A helical minibinder on dystrophin

The starting design is a 66-residue minibinder that lays two helices against a largely helical site on dystrophin from Rotaria magnacalcarata. All structures and binding effects described here are inferred by computation, not observed in experiments.

Target sequence: MGEIVHEHNQLREALGSQDNVHPLVSRIEDWKKASIQNINNAAKQARTDLQAFLDSTKHRLVDSLGSIADQLKLSQTAPVYTENELDEWMKQLAELRQMFEKPQNIEIVEDESRNSSVRMIKVTEKSNSRSYPTINQKTLQPRPSTAVVSTGT

Starting binder: NSIEIIIKELIVLIELLREMVKGASPSSRRKILKIERLVIELIKALRKELRKEKAREARRRRSSSN

Here is the predicted structure of the unmutated complex.
């Protein structure tokens, strides 16, 4: 009987089940699922943050436009307007129109509070090695360029 | 809602700008007409935004009643 038969049975059990997930394969799949979940959650949060910024920007633009409208109404009931006041109002309205069509100062940056969003894994033999994963320091997150996001339309 | 209120105020402002043109010098007239065009463009943008908000509300109501 000996250990050779015992090892043989263990190998046969591990290899004989084609429909069953080997424990190590299950560990790989769990890592994959967790990593995908982390990426999905980060993207969902980024979309939520973007929407909140766009909504806040619209509220500020609407408030600014109301203030300018009030200034122009007061100019109708007060002393005669000047050419310089007309120039300033044209400038302010043109700037608001531009901001309303193309919001600015939005970019995607890496979140420094999390140094790596995904840890890479590898398979190794257990012989005389301490199974200490060599942390894959290669983070495959390219730095995004400045993104322009339109809120109009 | 605040967008609807601002649109109504801007429509009144257009009427005021048209009265200002009647007494304006040639230089002021040109500037007042430019201001009017900018206000018209802003009203169009606000109406578009208002339609988008109403569409979002309609979708949200359908989702809630499912």
């Amino acid at each position: 009987m000996g250990e050779i038969v015992h090892e043989h049975n263990q190998l046969r059990e591990a290899l004989g089940s084609q429909d069953n997930v080997h424990p190590l394969v299950s560990r790989i799949e769990d890592w994959k699922k967790a990593s995908i979940q982390n990426i999905n959650n980060a993207a969902k949060q980024a979309r939520t943050d973007l929407q909140a910024f766009l909504d806040s920007t619209k509220h500020r633009l609407v408030d600014s436009l109301g203030s300018i409208a009030d200034q122009l109404k007061l100019s109708q009931t007060a002393p005669v307007y000047t050419e310089n006041e007309l120039d300033e109002w044209m400038k302010q309205l043109a700037e608001l129109r531009q901001m309303f069509e193309k919001p600015q100062n939005i970019e995607i940056v890496e979140d420094e509070s999390r140094n790596s969003s995904v840890r890479m894994i590898k398979v190794t033999e257990k012989s005389n090695s301490r199974s200490y994963p060599t942390i894959n320091q290669k983070t495959l997150q390219p730095r995004p360029s400045t993104a322009v996001v339109s809120t109009g339309t | 809602n605040s967008i609807e209120i601002i649109i109504k105020e801007l429509i009144v402002l257009i009427e005021l700008l048209r009265e200002m043109v009647k007494g304006a010098s040639p230089s002021s007239r040109r500037k007042i007409l430019k201001i009017e065009r900018l206000v018209i463009e802003l009203i169009k943008a606000l109406r578009k935004e208002l339609r988008k908000e109403k569409a979002r509300e309609a979708r949200r109501r359908r989702s809630s009643s499912n």

The binder's first helix runs along the target's Val62, Leu65, Ala69 and Leu72. Its second crosses the target's Leu86, Met90, Leu93 and Phe100, with salt bridges to Lys58, Glu83, Asp87 and Arg97. Each trial makes substitutions in the best binder so far, called the template.

Problem: What happens with serine 27 to aspartate, isoleucine 32 to valine and leucine 42 to tyrosine?

Solution: Predicted affinity is far lower, and the template stays. No reliable pose emerges, so explanations are tentative. Aspartate puts a negative charge where serine hydrogen-bonded to the target's Glu83, valine shortens a side chain resting on Tyr81 and Leu86, and tyrosine brings a hydroxyl toward oily Leu65.

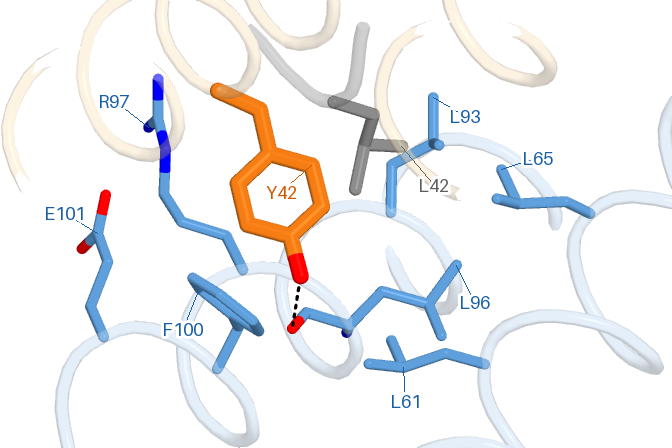
Leucine 42 to tyrosine near the target's Leu65 and Arg97, with the old side chain gray, the new one orange and target residues blue. Only one of the repeated predictions is pictured each time, with dashes for its possible hydrogen bonds; some don't hold up in repeat predictions, and the text doesn't count them.

Problem: How does the binder take leucine 13 to glutamate, leucine 16 to phenylalanine and serine 25 to tyrosine?

Solution: The score is about level, so nothing is kept. Glu13 retains the target's Ala69 and Leu72 and adds a hydrogen bond to the Lys73 backbone. Phe16 trades Lys73 for Ser75 while staying on Gln76, and Tyr25, in the loop, finds no lasting partner.

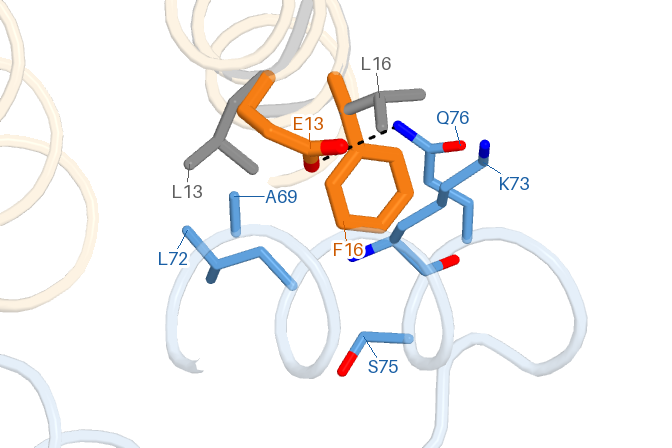
Leucine 13 to glutamate and leucine 16 to phenylalanine beside the target's Ala69, Leu72, Lys73 and Gln76.

Problem: What comes of glutamate 9 to histidine, leucine 42 to phenylalanine and alanine 45 to valine?

Solution: The modelled interaction gets stronger, and this becomes the template. His9 removes a negative charge near the target's Asp70 and settles on Leu65. Phe42 leaves Leu65 to lie against Leu96, Arg97 and Phe100, while Val45 extends from Phe100 to Glu101. Less repulsion and fuller packing are both plausible causes, and their shares cannot be separated.

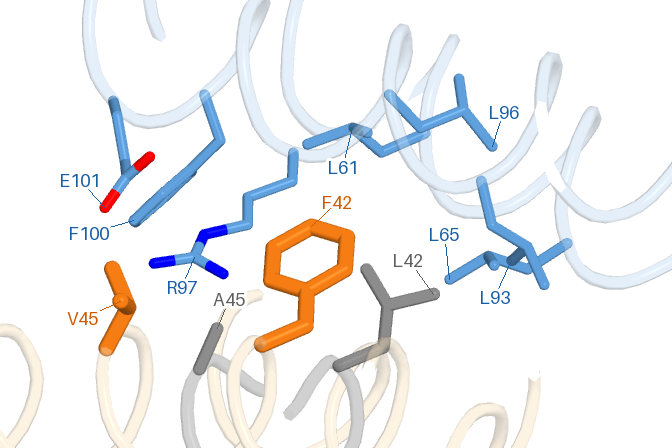
Leucine 42 to phenylalanine and alanine 45 to valine near the target's Leu96, Arg97, Phe100 and Glu101.

Problem: What is the effect of serine 27 to glycine, isoleucine 35 to alanine and arginine 60 to alanine?

Solution: The variant is inferior by the score and is dropped. Gly27 cannot make serine's hydrogen bond to the target's Glu83, and Ala35 keeps Met90 but falls short of Leu86. Binder position 60 has no stable contact either way, so the first two losses are the likelier causes.

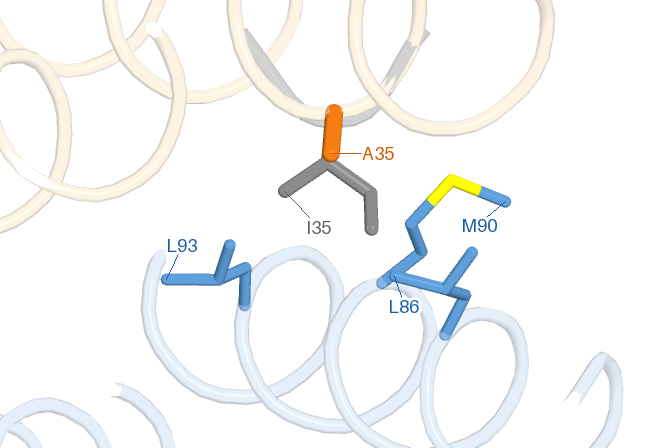
Isoleucine 35 to alanine facing the target's Leu86, Met90 and Leu93.

Problem: How do leucine 13 to tryptophan, isoleucine 35 to phenylalanine and lysine 52 to isoleucine fare?

Solution: Predicted affinity hardly moves, and the template stands. Trp13 spreads from the target's Ile68 and Ala69 onto Leu65, Leu72 and Leu93, and hydrogen-bonds to the Leu65 backbone. Phe35 exchanges Leu86 for Trp89 and Leu93, while binder position 52 stays clear of the target. The rings seem to fit, but wider contact brings no net gain.

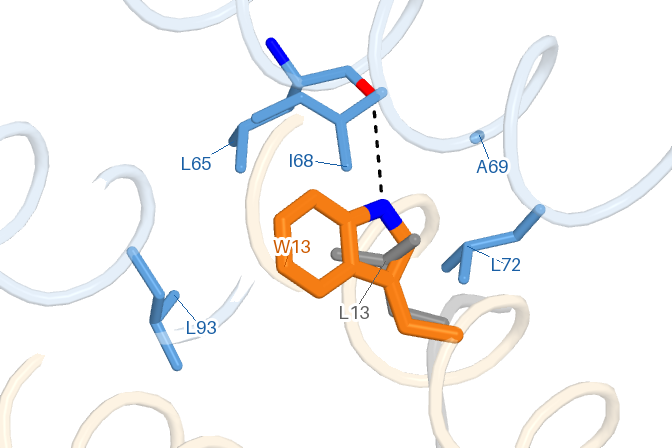
Leucine 13 to tryptophan among the target's Leu65, Ile68, Ala69, Leu72 and Leu93.

Problem: What follows from leucine 17 to tryptophan, phenylalanine 42 to aspartate and arginine 56 to glutamine?

Solution: The modelled interaction gets much weaker, so the variant is discarded. Its placement is uncertain. Aspartate would put a charge where the ring met the target's Leu96 and Phe100, and burying a charge is costly. Tryptophan might also crowd Leu72, which the binder's Leu17 touched. Binder Arg56 had no regular partner to lose.

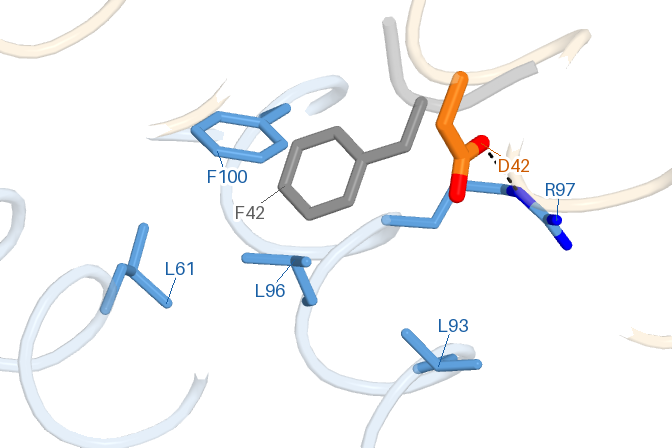
Phenylalanine 42 to aspartate near the target's Leu96, Arg97 and Phe100.

Problem: What about phenylalanine 42 to asparagine, glutamate 53 to valine and arginine 56 to aspartate?

Solution: This design is far inferior by the score and is set aside. Asn42 hydrogen-bonds to the backbone of the target's Leu93 and keeps Leu96 and Arg97, but loses Phe100. Val53 gives up a faint touch on Lys58, and Asp56 remains off the interface. A small amide probably cannot replace the ring's nonpolar surface.

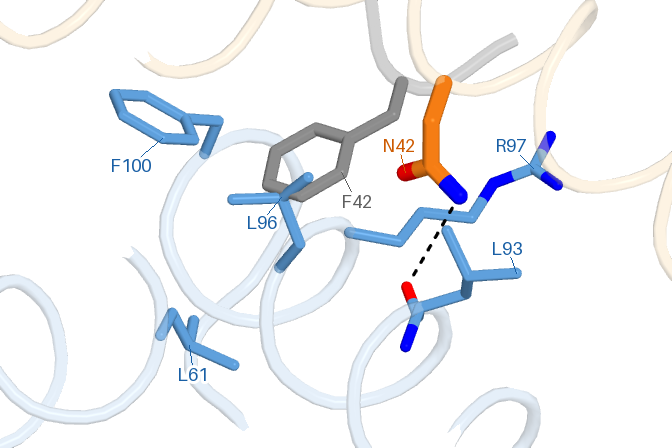
Phenylalanine 42 to asparagine beside the target's Leu93, Leu96, Arg97 and Phe100.

Problem: Where do isoleucine 6 to alanine, leucine 16 to serine and serine 28 to lysine lead?

Solution: Predicted affinity is higher, and all three enter the template. Lys28 gives up serine's hydrogen bonds to the target's Glu83, but lies along Tyr81, Thr82, Glu83 and Leu86 and bonds to the Tyr81 backbone. Its positive charge should suit this acidic neighborhood. Ala6 still meets Leu61, and Ser16 leaves Ala69 and Lys73 while keeping Leu72 and a hydrogen bond to Gln76. The smaller side chains may let the first helix nestle closer, since binder His9 gains Val62 and Gly66.

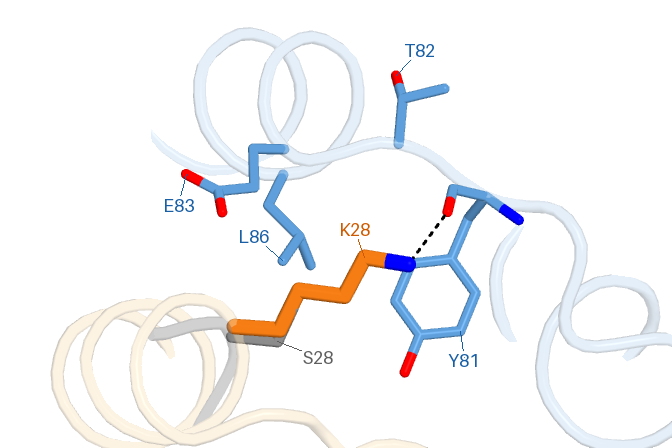
Serine 28 to lysine alongside the target's Tyr81, Thr82, Glu83 and Leu86.

Problem: What do serine 2 to proline, leucine 13 to isoleucine and lysine 34 to glutamine do?

Solution: The modelled interaction is essentially unchanged, as is the template. Each new residue inherits the old target partners: Lys58 for Pro2, Ile68, Ala69 and Leu72 for Ile13, and Met90 for Gln34. Proline is often tolerated at the start of a helix, and isoleucine preserves leucine's oily bulk.

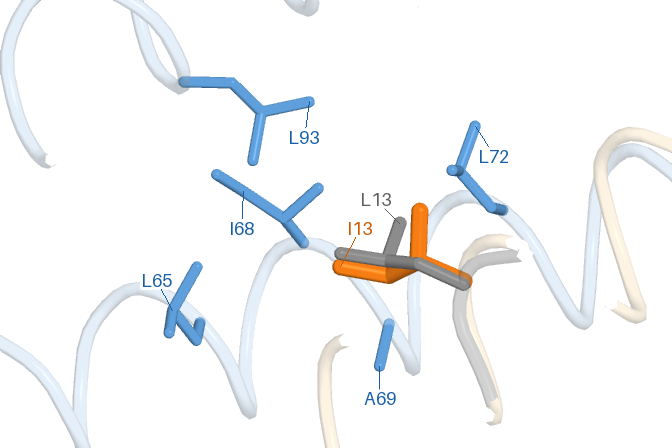
Leucine 13 to isoleucine against the target's Ile68, Ala69 and Leu72.

Problem: How does the design respond to alanine 6 to valine, lysine 31 to alanine and isoleucine 32 to glutamate?

Solution: Predicted affinity falls sharply, and none is retained. The pose is unreliable, but alanine cannot make lysine's salt bridges to the target's Glu83 and Asp87, and glutamate would press a charge against Tyr81 and Leu86. Valine adds bulk by Leu61, a milder change given that isoleucine once sat there.

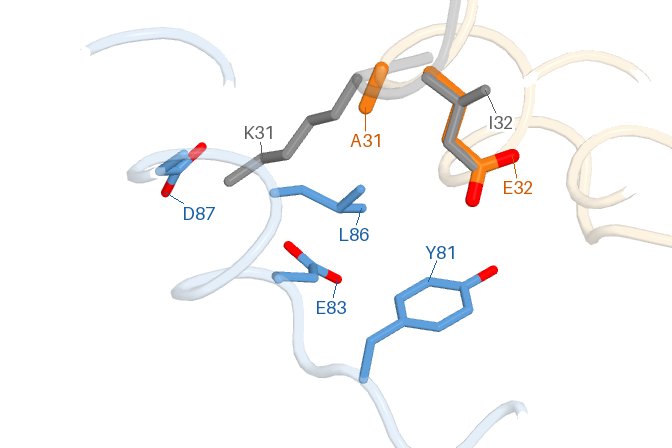
Lysine 31 to alanine and isoleucine 32 to glutamate, overlaid on the template's pose, near the target's Tyr81, Glu83, Leu86 and Asp87.

Problem: What results from isoleucine 5 to leucine, leucine 10 to alanine and isoleucine 35 to valine?

Solution: The modelled interaction gets weaker, leaving the template in place. Leu5 still rests on the target's Val62, but Ala10 loses Leu65, and Val35 loses Leu86 just as alanine did. Both shortened side chains probably leave nonpolar surface uncovered.

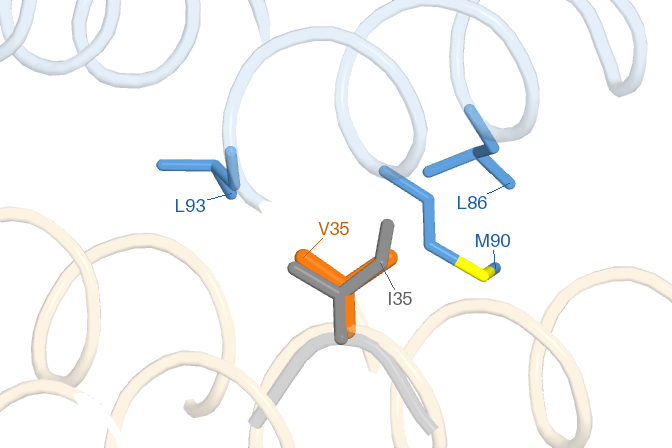
Isoleucine 35 to valine opposite the target's Leu86, Met90 and Leu93.

Problem: What is the outcome of leucine 13 to glutamine, leucine 38 to methionine and phenylalanine 42 to valine?

Solution: By the score it is far inferior, and it goes no further. Val42 keeps only the target's Arg97, losing Leu61 and Leu96. Gln13 leaves Ile68 and Ala69 to touch Leu72 and Trp89, while Met38 preserves leucine's contacts with Met90, Leu93 and Ala94. Since position 13 accepted glutamate earlier, the missing ring is the stronger suspect.

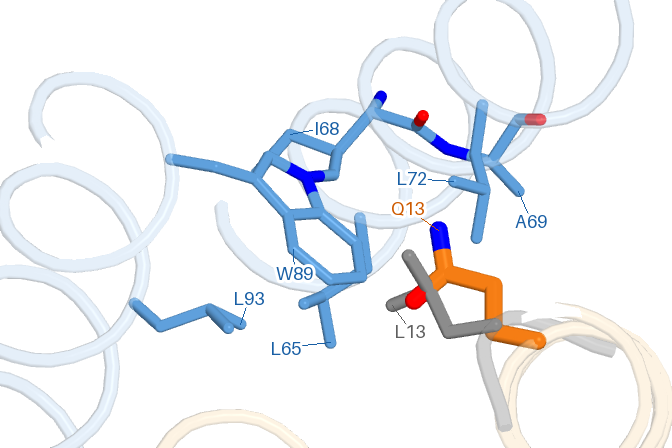
Leucine 13 to glutamine near the target's Ile68, Ala69, Leu72 and Trp89.

Problem: And alanine 24 to leucine, glutamate 41 to glutamine and phenylalanine 42 to valine?

Solution: Predicted affinity is much lower, so the template holds. Leu24 loses a marginal contact with the target's Tyr81, and Gln41 only grazes Arg97, as glutamate did. Val42 again reaches just Arg97, and the binder's Ile5 and His9 again slip off Val62. The repetition suggests that the ring helps seat the first helix too.

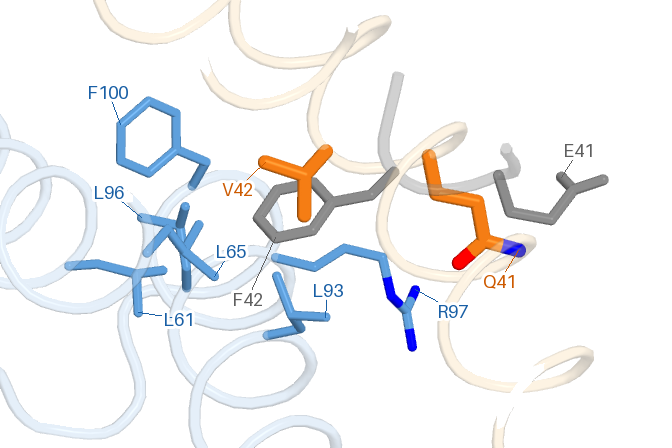
Phenylalanine 42 to valine and glutamate 41 to glutamine near the target's Leu61, Leu96 and Arg97.

Problem: What changes with histidine 9 to tyrosine, methionine 20 to tyrosine and lysine 31 to isoleucine?

Solution: The modelled interaction weakens, and the variant is not adopted. Ile31 still touches the target's Glu83 and Leu86 but forfeits the salt bridges to Glu83 and Asp87, a likely cost. Tyr9 trades Val62 for Ala69. Tyr20 swings from Leu72 and Gln76 toward Pro79 and Val80, hydrogen-bonding to the Tyr81 backbone, while binder Ser16 loses its bond to Gln76.

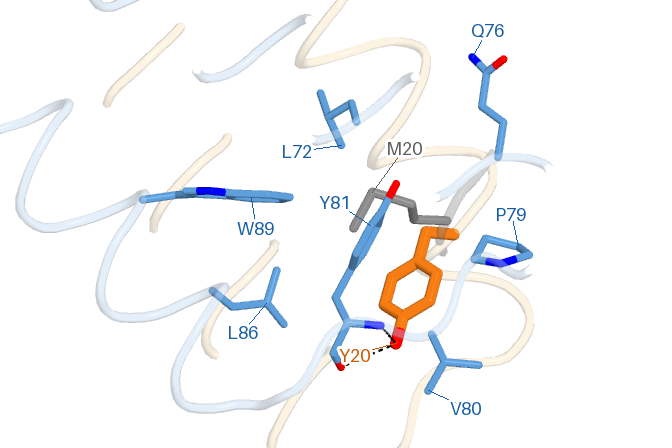
Methionine 20 to tyrosine near the target's Leu72, Gln76, Pro79, Val80 and Tyr81.

Problem: What do alanine 6 to proline, leucine 10 to glutamate and leucine 46 to alanine bring?

Solution: The result is far inferior by the score and is left behind. Glu10 abandons the target's Leu65, and Ala46 no longer reaches Phe100, so each helix loses a nonpolar contact. Pro6 shifts from Leu61 to Val62 and, lacking a backbone amide hydrogen, may distort its helix.

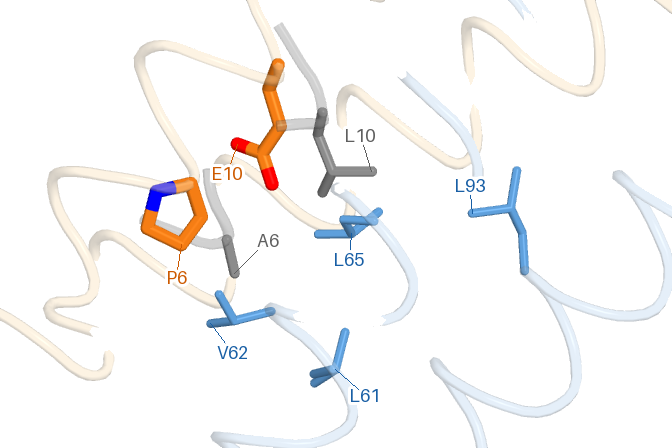
Alanine 6 to proline and leucine 10 to glutamate by the target's Leu61, Val62 and Leu65.

Problem: How do histidine 9 to arginine, methionine 20 to isoleucine and phenylalanine 42 to methionine turn out?

Solution: Predicted affinity drops steeply, and the template remains. Arg9 forms a salt bridge with the target's Asp70 and a hydrogen bond to the Gly66 backbone, but leaves Val62 and Leu65. Ile20 loses Leu72, and flexible Met42 trades Leu61 for Leu65. The new polar bonds apparently fail to repay the disturbed packing.

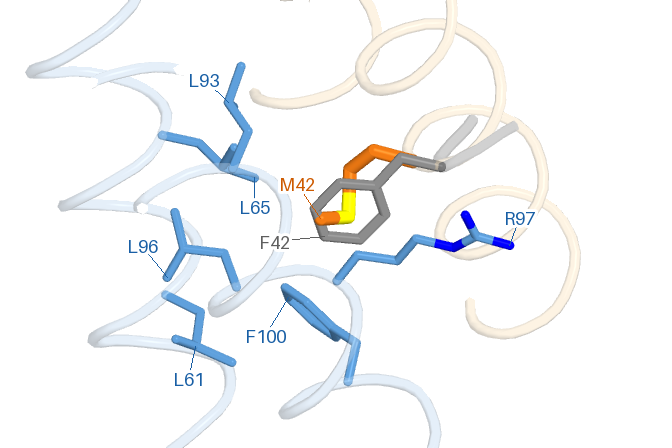
Phenylalanine 42 to methionine among the target's Leu61, Leu65, Leu96 and Arg97.

The best design overall comes from trial 8 and carries Ala6, His9, Ser16, Lys28, Phe42 and Val45. It is far superior to the start by the score, and its interface is predicted with confidence.

Final binder: NSIEIAIKHLIVLIESLREMVKGASPSKRRKILKIERLVIEFIKVLRKELRKEKAREARRRRSSSN

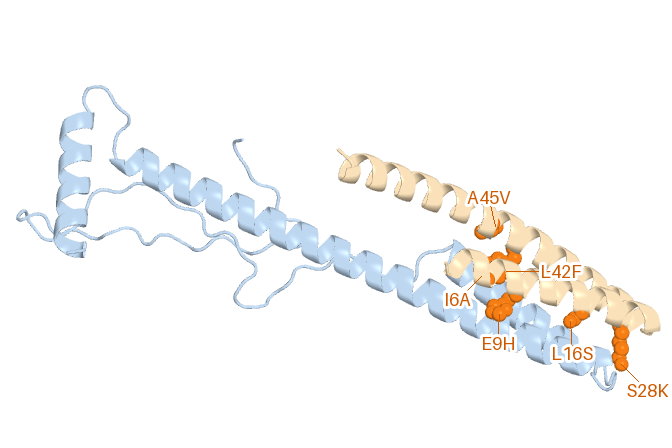
The whole final complex, with the target pale blue, the binder pale orange and side chains that differ from the start as orange spheres.

Because substitutions always came in groups, the lessons for single positions are inferences. The predictions favor a nonpolar core, with phenylalanine at binder position 42 against the target's Leu61, Leu96 and Arg97. Around it they favor sizeable hydrophobic side chains at binder positions 10, 32, 35 and 46, covering the target's Leu65, Tyr81, Leu86, Met90 and Phe100. At the edges they favor lysines at binder positions 28 and 31 by the target's acidic Glu83 and Asp87, serine at 27, histidine at 9 and methionine at 20. Small residues suffice at binder positions 6 and 16, and 13 accepts varied chemistry. They disfavor shrinking the core side chains, putting acids on nonpolar patches and trading close packing for an extra polar bond.